Biochemist: This site on the ribonuclease P protein component from Eubacteriales mixes arginines and lysines with hydrophobic side chains. How does a nanobody cover the greasy parts while accommodating all that positive charge?

The target is: MIDKKKLILRKQSDFNRIYRRGYSRGSKYIVILYMKNRLDYTRVAFVASKKVGNSVERNRACRLMRESFRFLKEDIYKGYDIIFVARKSIILSGKEEVQKSMRQSLVQCNLIEKKYRENERRRD

The starting nanobody is: QLQLVESGGGLVQAGGSMRLSCAASGSFDTFLMGWHRQAPGKQRELVAAIVEDFTFYDDSVKGRFTISRDNTKNTVYLQMNSLKVEDTAVYYCARKGLNQPNKPYWGQGTQVTVSS

Computed backbone of the complex, before any changes:
């Protein structure tokens, strides 16, 4: 049985390892911090600092990132620890914009399978 | 090429305060930035890190040191309070990013000496 709790970064020591040895890439709405782990699955965390906004705004930011991750997760490579950090700009965004920003960052870091929609190529 | 220049080090008595600055030649607003230190005979260790406004501190400095940044000046700061002799080290500023094969950009370092 896959325990969904295993897919969440929770231990401070795991966060500290990523801060010490990990890599970063930013996009319009998010920054990702990441590194390889020694597991056969990817673990994630979603964070927003107080400068993103008040508690309601921070909760919305984390929800947007979590929903975007759920949409993308089947394409994300296994074996990584990834922290998704909200940028202040996320306050003015919506679900589709955050999802696009997240995919772009993951592609740039070679953390996600590249997929192209067939209908975009057939139209012209 | 990104350049990082540390300043603000020097001699300070134990219990005192000091602020280090790290001026970058370019933007770092989407990168993980860090202060590291290397004491004589020891390996370089991360002291504090910042990405956006999210911060990390080594347990040895938590509550005494504060990392911050000013993106308009392309500068990262380390405010060091309640300094101890054990904080004596060369302090280095670093940036991690995508434009290198997995290695950070380092500054030249600034010496901090805490006397009892």
């Amino acid at each position: 049985m896959i325990d969904k709790k295993k897919l969440i970064l929770r231990k401070q020591s795991d966060f500290n390892r990523i801060y010490r040895r990990g890599y970063s890439r930013g996009s319009k709405y998010i920054v990702i911090l990441y590194m390889k782990n020694r597991l056969d699955y990817t673990r994630v965390a979603f964070v927003a600092s107080k400068k993103v906004g008040n508690s309601v705004e921070r909760n919305r930011a984390c929800r947007l990132m979590r929903e975007s991750f759920r949409f993308l997760k089947e394409d994300i490579y296994k074996g990584y620890d990834i922290i998704f950090v909200a940028r202040k700009s996320i306050i003015l965004s919506g679900k589709e914009e955050v999802q696009k920003s997240m995919r772009q960052s993951l592609v740039q870091c070679n953390l996600i399978e590249k997929k192209y929609r067939e209908n975009e190529r057939r139209r012209d | 090429q990104l350049q990082l220049v540390e300043s603000g080090g020097g001699l300070v008595q134990a219990g005192g305060s000091m602020r280090l600055s790290c001026a970058a030649s370019g933007s770092f607003d989407t990168f993980l930035m860090g202060w590291h230190r290397q004491a004589p005979g020891k390996q370089r260790e991360l002291v504090a890190a910042i990405v956006e406004d999210f911060t990390f501190y080594d347990d040895s400095v938590k509550g005494r040191f504060t990392i911050s940044r000013d993106n308009t000046k392309n500068t990262v700061y380390l405010q060091m309070n309640s300094l101890k002799v054990e904080d004596t080290a060369v302090y280095y500023c670093a940036r991690k990013g995508l434009n290198q094969p997995n290695k950070p950009y380092w500054g030249q370092g600034t010496q901090v000496t805490v006397s009892s």

Structural biologist: Every structure and effect here comes from computational prediction, with nothing measured. Numbering is sequential along each chain, without an antibody scheme. Each variant is built on and compared with the running best, initially the starting nanobody.

Biochemist: Binder T30, in CDR1, rests against target G26, and D53, in CDR2, against target K51. What does T30D+D53G do?

Structural biologist: It is predicted to leave binding about the same, so it is not kept. D30 forms a salt bridge with target R87, but binder D29 loses its own, and G53 hardly reaches the target. One bridge may simply replace another.

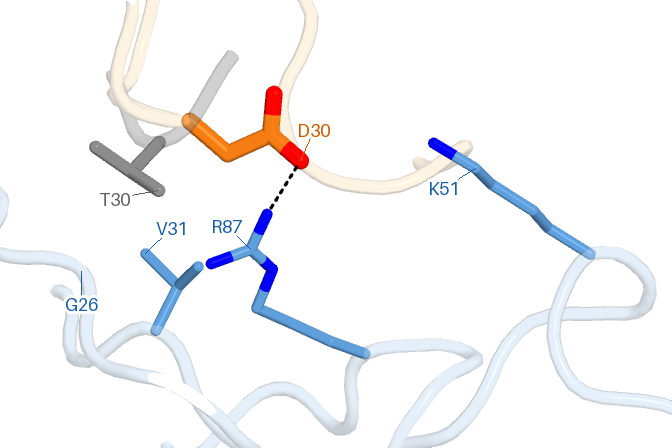
T30D near target G26, V31, K51 and R87, with the old side chain gray, the new one orange and target residues blue. Only one of the repeated predictions is pictured each time, with dashes for its possible hydrogen bonds; the text counts only contacts that most of the models share.

Biochemist: And T30D+E52D? In CDR2, E52 lies against target V31 and V85 and pairs with R87.

Structural biologist: That is predicted to weaken binding. D30 again takes over the bridge from D29, while D52 only grazes target A86, R87 and K88. Aspartate is one methylene shorter than glutamate, probably too short to provide both packing and charge pairing.

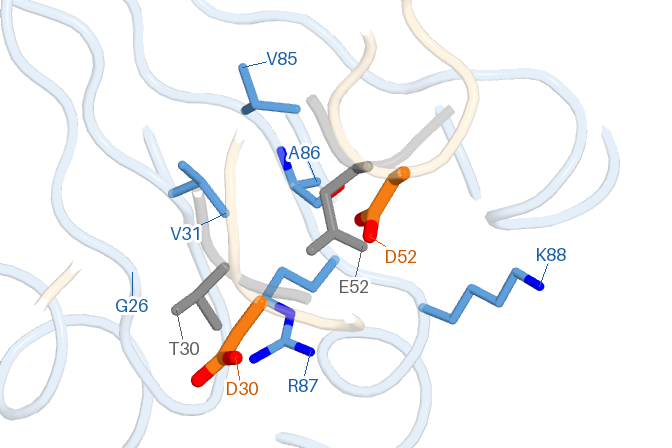
T30D+E52D with target G26, V31, V85 and R87.

Biochemist: L32, in CDR1, touches target Y19, and its backbone hydrogen-bonds to S24. What about L32Y+D53E, which also lengthens the acid beside target K51?

Structural biologist: The pair is predicted to destabilize the complex. Y32 bonds to the target's Y19 backbone and meets S24 and L33, and E53 stays against target K51. Binder T30, K96 and L98 each lose a contact, so the ring may displace its neighbors, though its effect is not isolated.

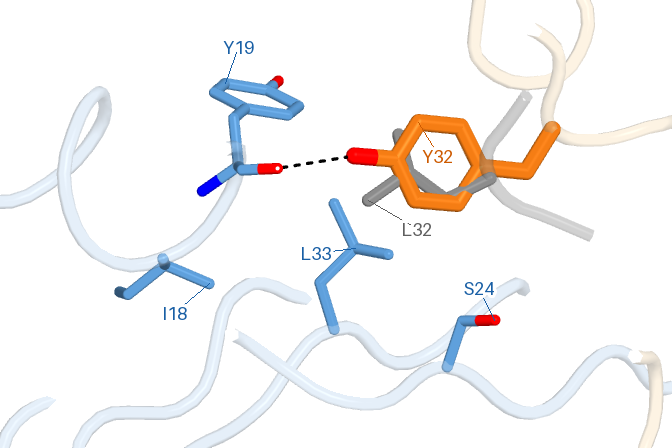
L32Y with target Y19, S24 and L33.

Biochemist: D53K+D58W changes two CDR2 acids, one beside target K51 and one salt-bridged to R20. What follows?

Structural biologist: It is predicted to diminish binding greatly. No reliable arrangement of the complex emerges, so there are no contacts to interpret. Removing two negative charges and adding a positive one plausibly sits badly with this basic surface.

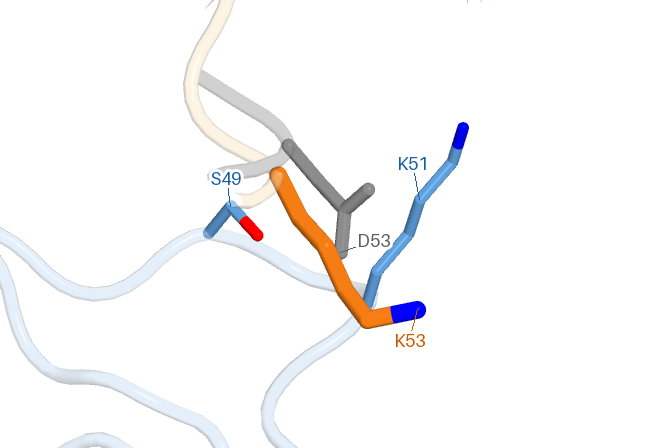
D53K with target S49 and K51.

Biochemist: In CDR3, L98 leans on target R25 and C109. How does L98Y fare?

Structural biologist: It is predicted to strengthen binding and becomes the running best. Y98 stays against target R25 and adds a backbone-mediated hydrogen bond with Y34, while binder T30 reaches target V31. An aromatic face suits arginine, which may help outweigh contacts lost by binder V51 and K96.

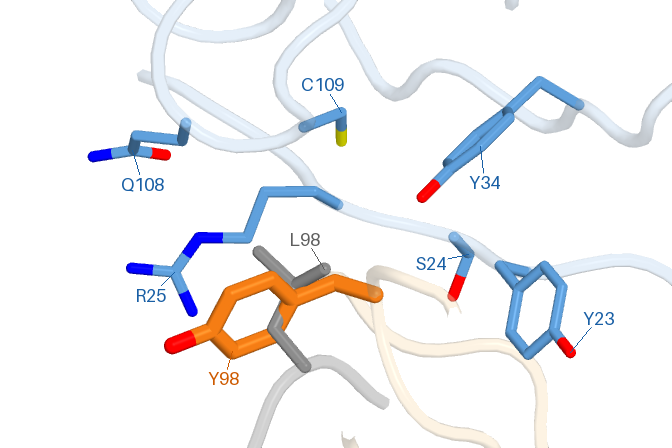
L98Y with target R25, Y34 and C109.

Biochemist: Binder G97 pairs backbone to backbone with target S24. What happens with L32Q+G97V, which also replaces the leucine on target Y19?

Structural biologist: This variant is predicted to weaken binding. Q32 trades packing for a hydrogen bond to the target's Y19 backbone, and V97 scarcely meets target S24. Either lost hydrophobic contact or a branched residue disturbing the backbone pairing could be responsible.

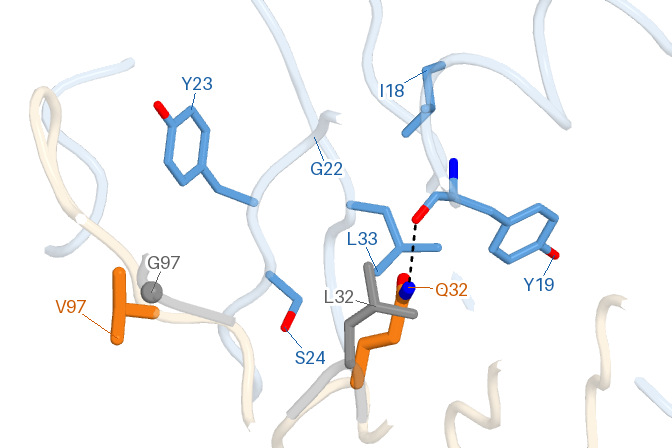
L32Q+G97V with target Y19, Y23 and S24.

Biochemist: What about D53G+F54Y? D53 now hydrogen-bonds to target S49 besides touching K51, and binder F54 nestles among target Y19, V47, A48, S49 and V85.

Structural biologist: Together they are predicted to diminish binding. G53 loses the hydrogen bond, Y54 retains only target Y19 and V47, and binder E52 leaves target V31 and V85. CDR2 seems to fit less closely, but either substitution could cause that.

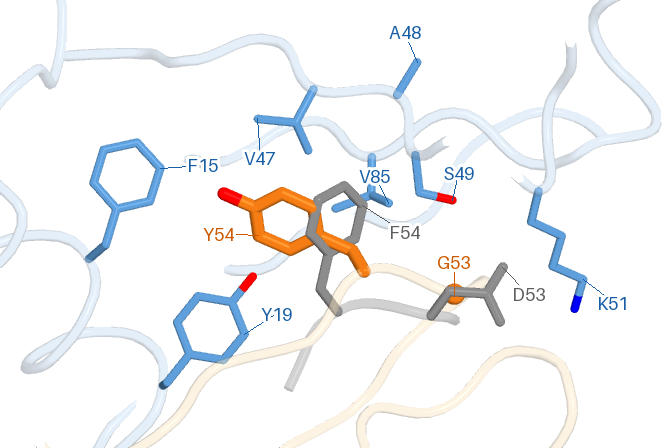
D53G+F54Y with target Y19, V47, S49 and K51.

Biochemist: F31, in CDR1, only brushes target S24 and R25. What does F31Y do?

Structural biologist: Predicted binding is essentially unchanged, and the running best stands. Y31 hydrogen-bonds to target R25, and binder Q100 to target Y23. Such bonds may only repay the cost of displacing water.

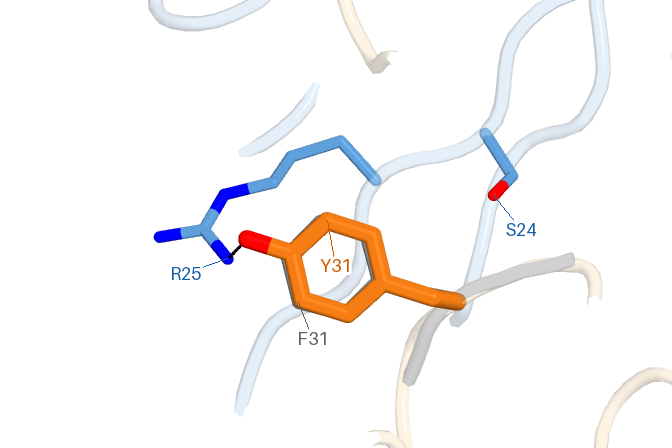
F31Y with target S24 and R25.

Biochemist: And L32W alone, at the leucine contacting target Y19 and S24?

Structural biologist: It is predicted to destabilize the complex severely. The nanobody shifts, W32 makes only glancing contact with those residues, and binder T30 and E52 lose packing. The indole is probably too bulky for this space.

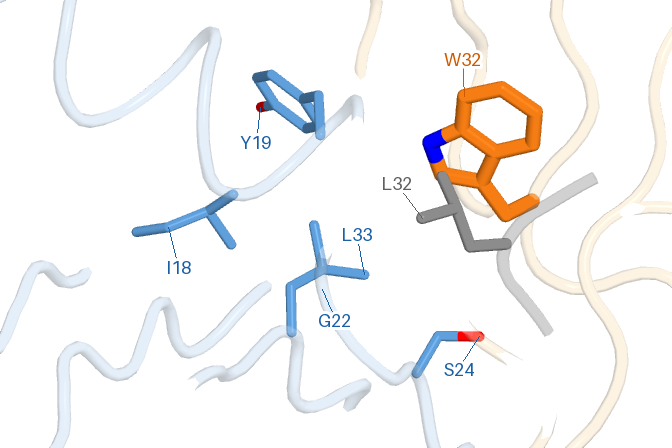
L32W with target Y19, S24 and L33.

Biochemist: What does G97S do by itself, where glycine bonds to the target's S24 backbone?

Structural biologist: Serine there is predicted to weaken binding. The bond disappears and S97 merely skims target Y23, although binder P101 gains contact with that ring. Since valine also loses the bond, the pairing may depend on glycine's size or backbone freedom.

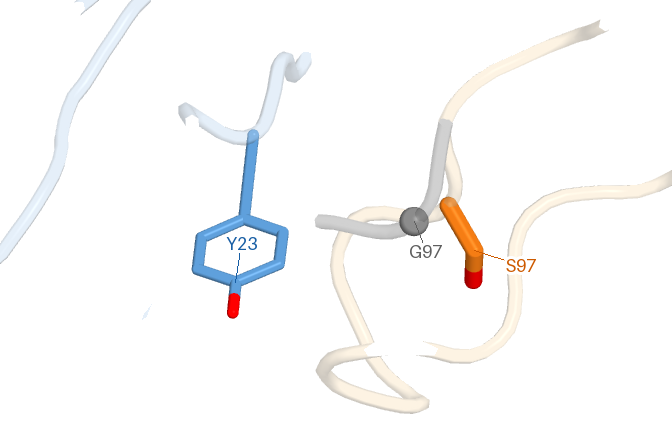
G97S with target Y23.

Biochemist: In CDR2, V51 touches target L33. How about L32M+V51W, again changing the leucine on target Y19?

Structural biologist: The combination is predicted to diminish binding. W51 spreads over target V31, L33 and V85, while binder E52 loses both valines and M32 contacts target L33 instead of Y19. Tryptophan may just take over its neighbor's surface, though methionine could also carry the cost.

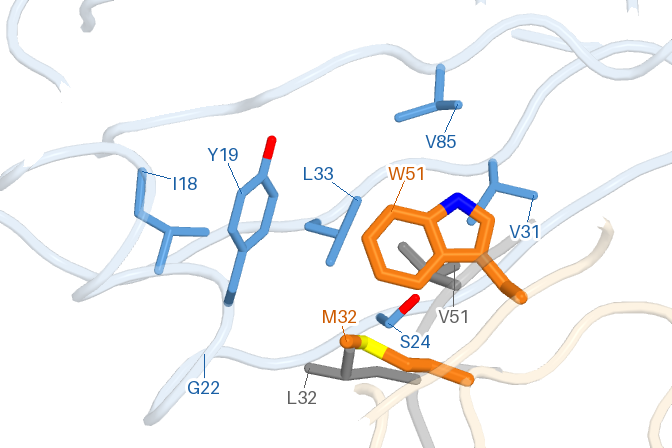
L32M+V51W with target Y19, V31, L33 and V85.

Biochemist: A49, also in CDR2, is just within reach of target Y19. What comes of A49Y?

Structural biologist: It is predicted to destabilize the complex. Y49 lies against target Y19 and R20, but binder L32 loses its hold on Y19. The new ring apparently competes with a more useful contact.

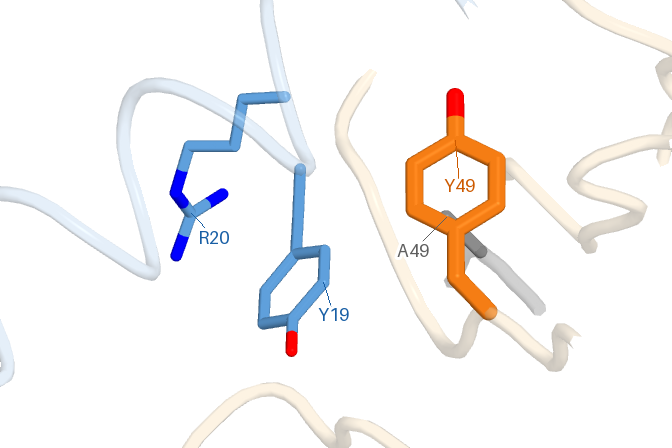
A49Y with target Y19 and R20.

Biochemist: Binder T30 currently touches target G26, V31 and R87. What about T30D alone?

Structural biologist: It is predicted to boost binding and joins L98Y in the running best. D30 salt-bridges target R87 and pairs with the G26 backbone. Binder D29 gives up its bridge but gains a backbone hydrogen bond with that arginine. The acid seems well placed, suggesting that its earlier companion substitutions masked a benefit, although those variants also lack Y98.

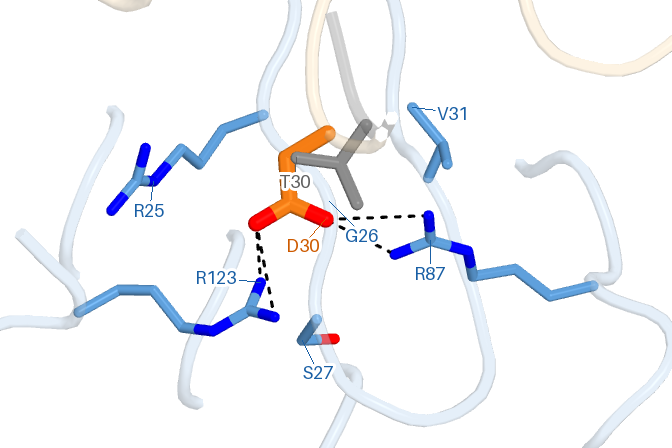
T30D with target R25, G26, V31 and R87.

Biochemist: Then D29S+P101G? D29 has that backbone bond with target R87, while P101, in CDR3, has no lasting target contact.

Structural biologist: The pair is predicted to stabilize the complex, and both are carried forward. S29 keeps the backbone bond and adds another hydrogen bond to target R87, while G101 stays off the target. Serine may ease repulsion between adjacent acids, or glycine may relax CDR3, but their contributions cannot be separated.

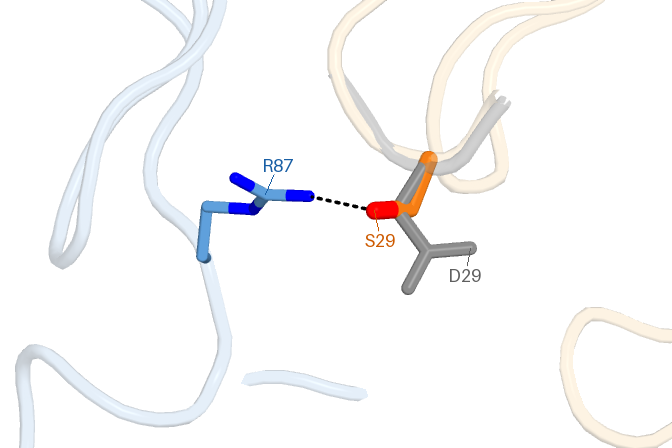
D29S with target R87.

Biochemist: Neither M33 in CDR1 nor Y57 in CDR2 contacts the target consistently. What does M33D+Y57G do?

Structural biologist: It is predicted to strengthen binding and becomes the running best. The nanobody repositions: G57 makes backbone hydrogen bonds with target Q12 and N16, and framework H36 and L46 engage target Y19, which D33 only grazes. Binder S29 loses one bond to target R87, and D30 leaves target G26. Glycine may let the backbone approach the target helix, but neither substitution can be credited alone.

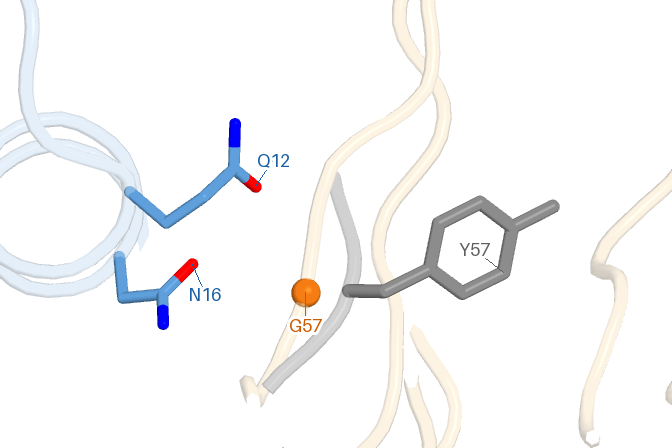
Y57G with target Q12 and N16, the old binder laid onto the new pose.

Biochemist: Binder F54 now sits against target F15 and V47. What about F54Y alone?

Structural biologist: It is predicted to make little difference to binding, so phenylalanine stays. Y54 keeps both contacts, though binder H36 loses its hydrogen bond to target Y19. In this arrangement the ring seems to do the work, with no net gain from the hydroxyl.

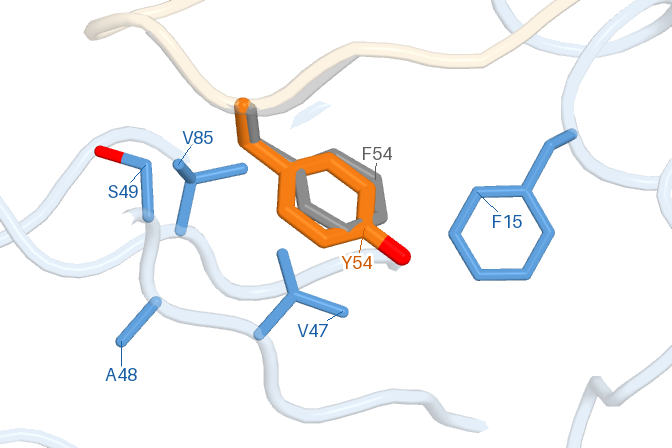
F54Y with target F15 and V47.

Biochemist: Which design is best overall?

Structural biologist: The one carrying D29S+T30D+M33D+Y57G+L98Y+P101G. That set is predicted to strengthen binding greatly over the start, with a confidently modelled interface.

Its sequence is: QLQLVESGGGLVQAGGSMRLSCAASGSFSDFLDGWHRQAPGKQRELVAAIVEDFTFGDDSVKGRFTISRDNTKNTVYLQMNSLKVEDTAVYYCARKGYNQGNKPYWGQGTQVTVSS

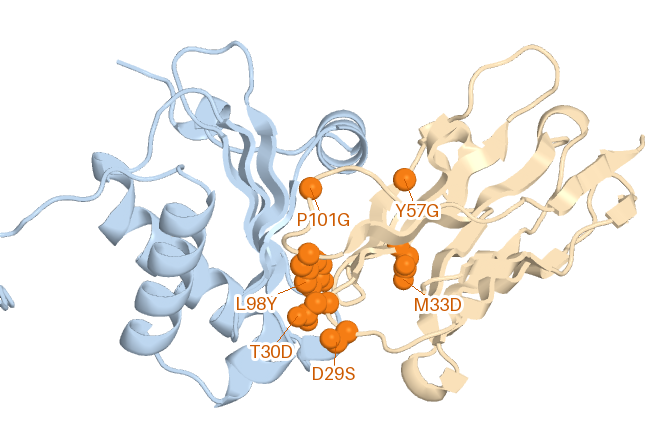
The whole final complex, with the target pale blue, the binder pale orange and side chains that differ from the start as orange spheres.

Biochemist: So what does this target want from a binder?

Structural biologist: The predictions favor acids at binder positions 30 and 52 around target R87, with glutamate at 52 long enough to cover target V31 and V85 too. They favor a close hydrophobic fit around target Y19, supplied by binder L32, L46, A49 and F56, plus a hydrogen bond from H36. An aromatic ring at binder position 54 covers target F15 and V47.

Tyrosine is favored at binder position 98, where it ends up against target G26 and V31. Backbone bonds also feature, from binder G57 to target Q12 and N16, and from binder N99 to target S24.

The predictions argue against bulky rings at binder positions 32 and 49, and against replacing G97. Less certainly, because those substitutions come in pairs, they discourage shortening E52, enlarging V51 or removing the acids at 53 and 58 together. A larger side chain that gains contacts by displacing its neighbors tends to weaken predicted binding here.